Client: The target is the Tetracyclin repressor SCO1712-like C-terminal domain-containing protein from Bradyrhizobium.

Target sequence: MVEATQADPIVQKIDEEDVAYLAGLVGDALQRIAPKVPIATLTSFSQLTMVLIAAAVRHAITLPPPEGRRSLALFKQILPRDLSAVEQLAGTRARR

Starting minibinder: SFKDFIKLLAFLFYRIVDLKEERWQKRKPKPDDSIEDIKDLSRDLRKKLEELLRVVKKRVKKAN

Consultant: Every structure and binding effect we discuss is a computational prediction, not a measurement.

Client: Binder Trp24 rests on target Val11 and Ile61, Ile35 on target Ile10, and Leu53 on target Leu25. Are W24R, I35M and L53W together bad news for binding?

Consultant: Yes, the prediction is very bad news. No reliable pose emerges. Disrupted hydrophobic packing is plausible, but no single substitution can be blamed.

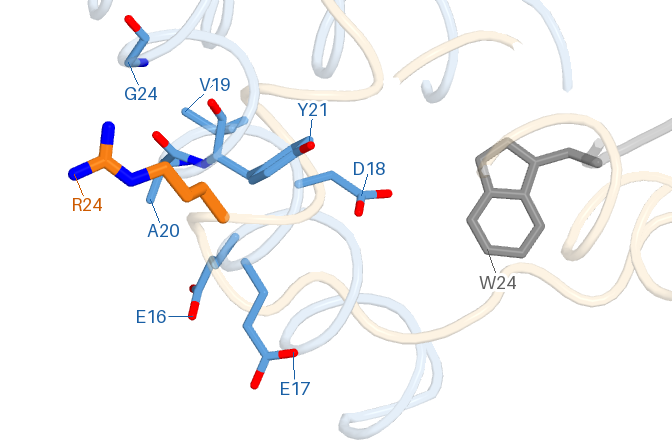
W24R overlaid on the earlier pose near target Asp18 and Tyr21, with the old side chain gray, the new orange and target residues blue. These views use one predicted model apiece and draw its polar contacts as dashes; the description keeps to bonds found in a majority of the models.

Client: The binder's loop residue Asp33 grazes target Ile10. True or false: with D33Y, it binds less well than the starting design.

Consultant: True, it is predicted to bind less well. Its placement is uncertain, and that faint original contact doesn't explain why.

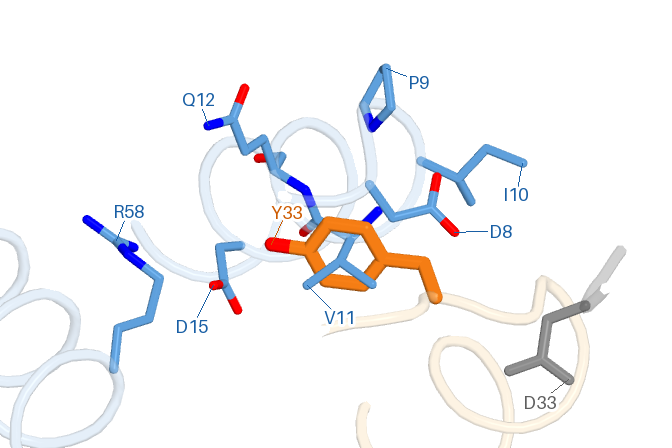
D33Y overlaid on the earlier pose near target Ile10 and Val11.

Client: Binder Tyr14 hydrogen-bonds to the target's Lys76 backbone and touches its Leu79 and Pro80, while Glu21 meets target Leu72. Does Y14L with E21I reduce affinity?

Consultant: Yes, predicted affinity falls sharply, with no dependable pose. Losing the aromatic ring may matter, though it isn't isolated here.

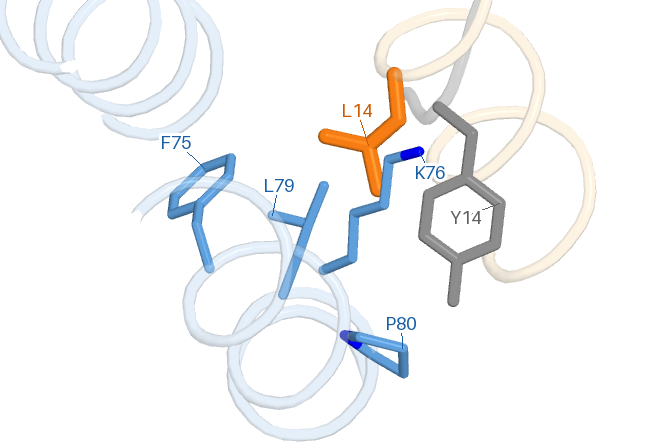
Y14L beside target Lys76, Leu79 and Pro80.

Client: Binder Glu50 hydrogen-bonds to target Tyr21. Does the E50M variant retain less affinity?

Consultant: No, computed affinity is about the same. Methionine lies against target Tyr21 and Leu25, perhaps offsetting the lost bond with packing. The starting design remains our template.

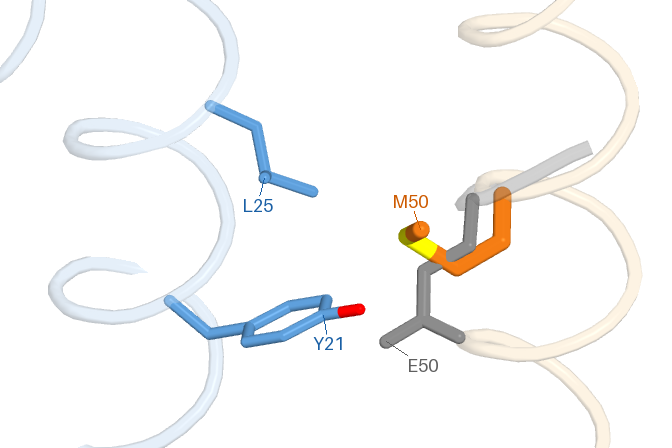
E50M beside target Tyr21 and Leu25.

Client: Binder Phe2 contacts target Ile33, Glu87 and Ala90, and Ala10 just brushes target Leu83. Are F2S and A10K bad news for binding?

Consultant: No, the prediction is good news, and this becomes the template. Ser2 hydrogen-bonds to target Glu87, Lys10 reaches target Pro80 and Leu83, and binder Phe5 gains target Ala34, Val86 and Glu87. The first helix may sit better, through either substitution or both.

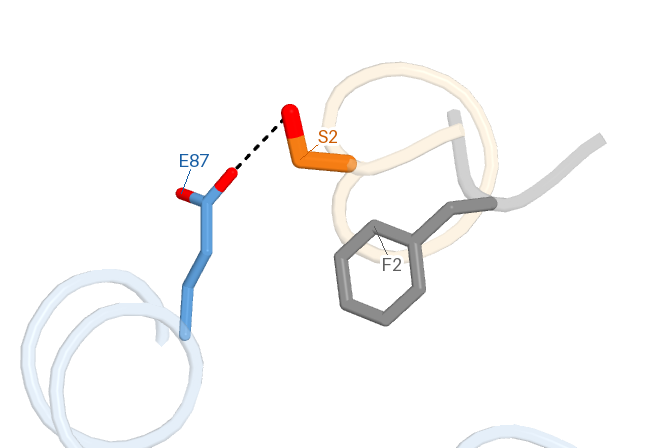
F2S near target Glu87, with the old binder overlaid on the new pose.

Client: Binder Lys20 salt-bridges to target Asp15 and touches its Ile53 and Val57. Leu49 meets target Leu22, and Lys57 target Ala29 and Arg32. True or false: K20Y, L49V and K57L together weaken binding.

Consultant: False; modelled binding is far better, and all three carry forward. Tyr20 hydrogen-bonds to target Asp15 and contacts its Val19, Ala54 and Val57. Val49 keeps its partner, and Leu57 adds target Ile33. These largely nonpolar patches probably prefer uncharged side chains to lysines, though individual contributions are unresolved.

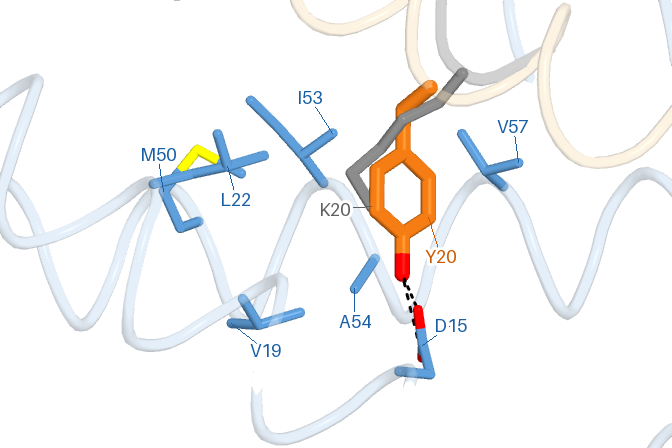
K20Y among target Asp15, Val19, Ala54 and Val57.

Client: Binder Tyr14 still bonds to the target's Lys76 backbone, Ile16 touches target Met50, and Val56 skims target Ile33. Do Y14R, I16F and V56I reduce affinity?

Consultant: Yes, expected affinity drops steeply. Arg14 hardly reaches the target and Ile56 makes no lasting contact, although Phe16 meets target Val26, Met50 and Ile53. Replacing a ring with a positive charge beside target Lys76 is one possible cause.

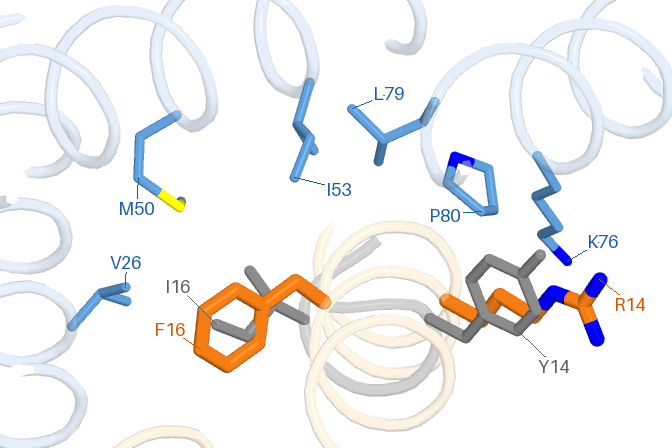
I16F and Y14R with target Val26, Met50, Ile53 and Lys76.

Client: Binder Glu21 lies against target Val57 and Leu72. Does the E21Y variant retain less affinity than the template?

Consultant: No, it is predicted to retain about the same. The tyrosine adds target Ala60, Ile61 and Arg69, so extra contact here apparently buys little. The template stays.

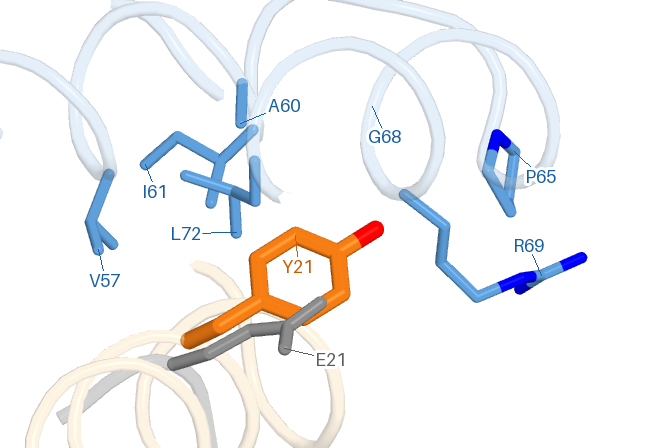
E21Y among target Val57, Ile61, Arg69 and Leu72.

Client: Binder Leu9 touches target Leu83, and Glu21 has those same two partners. Is L9M with E21A bad news for binding?

Consultant: No, the prediction is neither good nor bad, and neither is kept. Met9 adds target Leu30 and Ile33, while Ala21 keeps only target Val57. Both positions may be tolerant, or the effects may cancel.

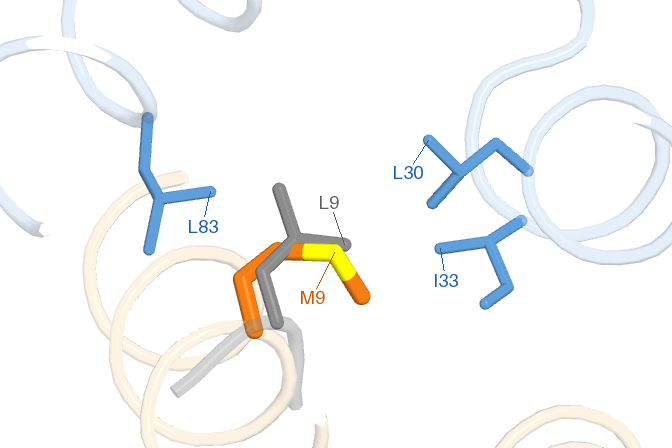
L9M beside target Leu30, Ile33 and Leu83.

Client: Binder Phe13 nestles among target Val26, Phe45, Thr49 and Leu83, and Ser42 hydrogen-bonds to target Asp18. True or false: with F13A and S42T, binding falls short of the template's.

Consultant: True, it is modelled to bind far less well. Ala13 touches only target Leu79, Thr42 loses the hydrogen bond, and binder Tyr20 loses its bond to target Asp15. An underfilled hydrophobic site probably contributes, alongside those polar losses.

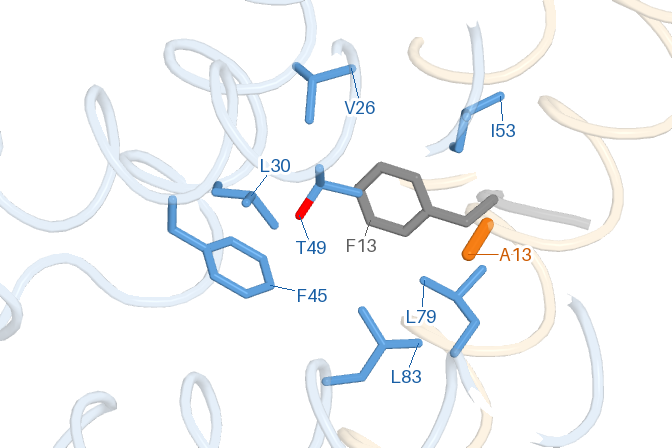
F13A among target Val26, Phe45, Leu79 and Leu83.

Client: Binder Tyr14 bonds to the target's Lys76 backbone, Glu21 touches target Val57 and Leu72, and Val49 target Leu22. Do Y14F, E21M and V49M reduce affinity?

Consultant: No, computed affinity seems steady, and the template stands. Phe14 covers target Lys76, Leu79 and Pro80 without the hydrogen bond, Met21 adds target Ile61, and Met49 keeps its partner. The ring at 14 may matter more than its hydroxyl, unless the methionines compensate.

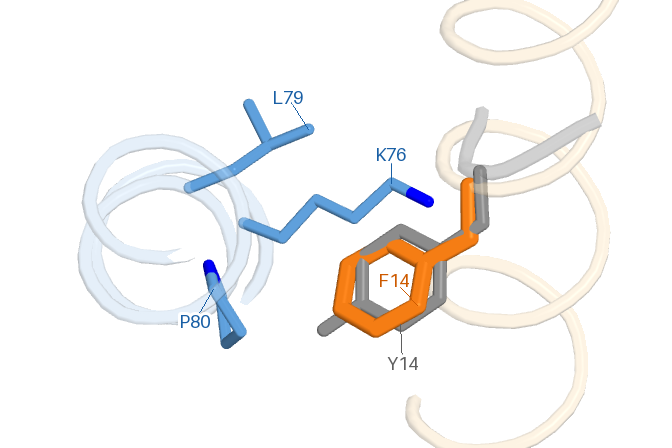
Y14F against target Lys76, Leu79 and Pro80.

Client: Binder Ser2, Leu8 and Ile38 touch target Glu87, Ile33 and Ile14, respectively. Does the variant with S2Y, L8I and I38M retain less affinity?

Consultant: No, predicted affinity is similar, so it isn't adopted. Tyr2 only grazes its partner and Ile8 loses steady contact, while Met38 adds target Val11 and Asp15. Gains and losses may balance.

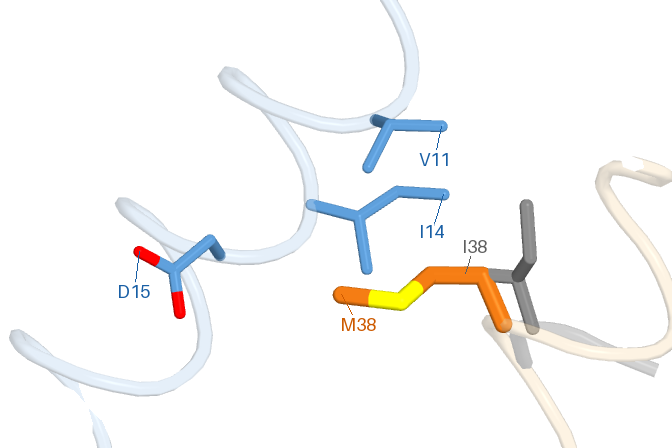
I38M beside target Val11, Ile14 and Asp15.

Client: Target Asp18 takes a hydrogen bond from binder Ser42 and a salt bridge from binder Arg46, while Leu53 rests on target Leu25. Are S42E, R46E and L53K bad news for binding?

Consultant: Yes, very bad news in the prediction. Both new glutamates sit near target Asp18, and Glu42 also approaches target Glu17. Lys53 keeps its partner. Repulsion replacing attraction is the likely reason, though the substitutions aren't separated.

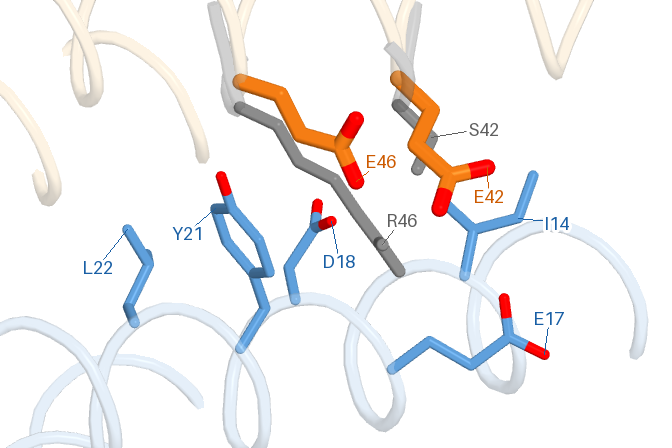
R46E and S42E near target Glu17, Asp18 and Tyr21.

Client: Arg27, in the binder's loop, leans on target Val11. True or false: R27H weakens binding.

Consultant: False; it is expected to bind about as well, and the template is unchanged. His27 has no stable contact, but binder Pro29 picks up target Val11, possibly compensating.

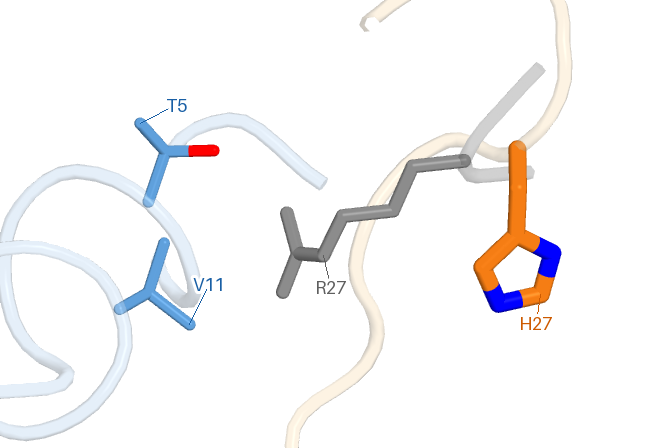
R27H near target Thr5 and Val11.

Client: Binder Phe13 sits against target Val26, Phe45, Thr49 and Leu83. Does F13D alone reduce affinity?

Consultant: Yes, modelled affinity decreases. Asp13 merely brushes target Thr49, Ile53, Leu79 and Leu83. A short, charged side chain presumably fills this greasy site poorly and is costly to remove from water.

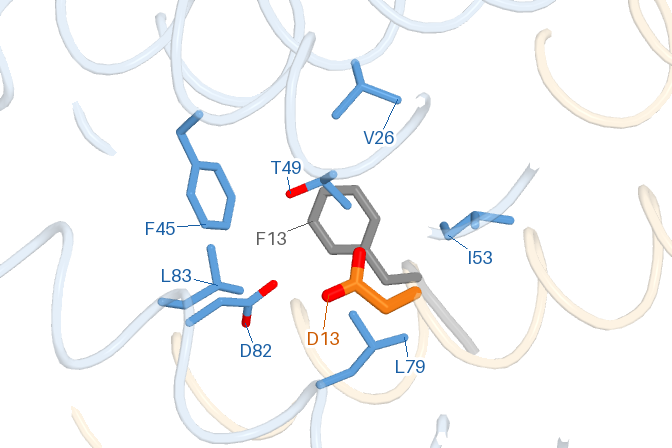
F13D among target Val26, Phe45, Thr49 and Leu83.

Client: Binder Tyr14 contacts target Lys76 and Leu79, Ile38 touches target Ile14, and Arg46 pairs with target Asp18. Does the variant with Y14L, I38L and R46E retain less affinity?

Consultant: Yes, it is predicted to retain less. Leu14 touches target Lys76 and Pro80 without the backbone bond, Leu38 adds target Val11, and Glu46 faces the like charge of target Asp18. Repulsion and the missing ring are both plausible causes.

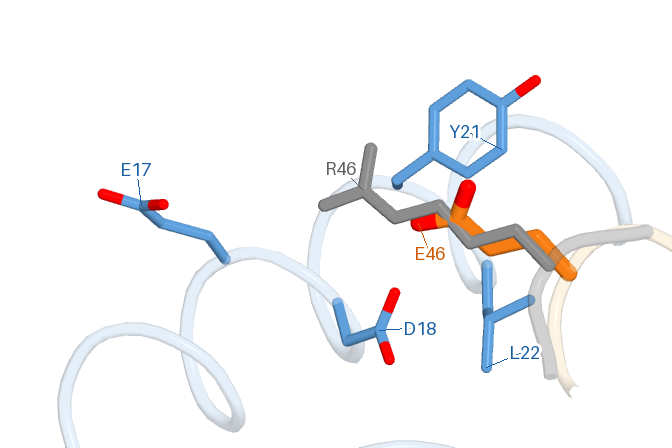
R46E beside target Asp18, Tyr21 and Leu22.

Client: The binder's loop residue Lys30 has no lasting target contact. Is K30N bad news for binding?

Consultant: No, the prediction is good news, and it is kept. Asn30 makes no steady contact either. Binder Tyr20 trades target Asp15 and Val19 for Leu22 and Met50, but similar shifts occur without improvement, so the contacts don't explain the gain.

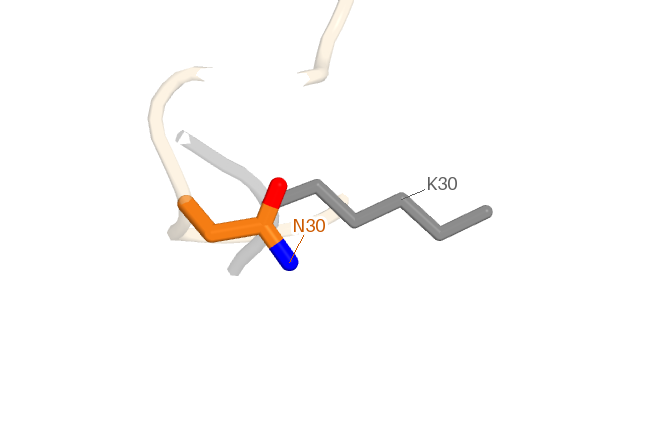
K30N, with no target residue close enough to draw.

Client: Which design is best overall?

Consultant: The one carrying F2S, A10K, K20Y, K30N, L49V and K57L. It is predicted to bind far better than the start, with a confidently modelled interface.

Final sequence: SSKDFIKLLKFLFYRIVDLYEERWQKRKPNPDDSIEDIKDLSRDLRKKVEELLRVVLKRVKKAN

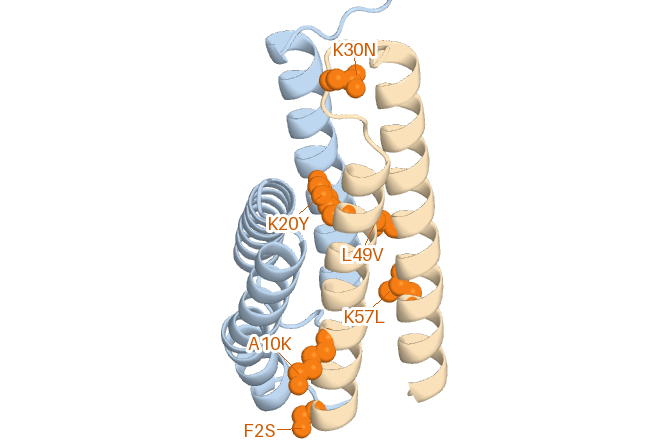
The final complex, with the target pale blue, the binder pale orange and the side chains that differ from the start as orange spheres.

Client: What does this target want from a binder?

Consultant: The predictions favor aromatic side chains along the binder's first helix. Phe13, against target Val26, Phe45 and Leu83, has the most direct support. Grouped substitutions also suggest tyrosine or phenylalanine at 14, beside target Lys76 and Pro80, and Tyr20 against target Met50, Ile53 and Val57. Ser2 and Lys10 are favored as a pair.

On the second helix, they favor nonpolar residues at 49, 53 and 57, facing target Leu22, Leu25 and Ile33, with a small hydrogen-bonding Ser42 and a positive Arg46 at target Asp18. Binder position 21 appears tolerant, while Asn30 helps for unclear reasons.

They argue against acidic residues facing target Glu17 and Asp18, small or acidic replacements for binder Phe13, and probably losing the ring at binder position 14.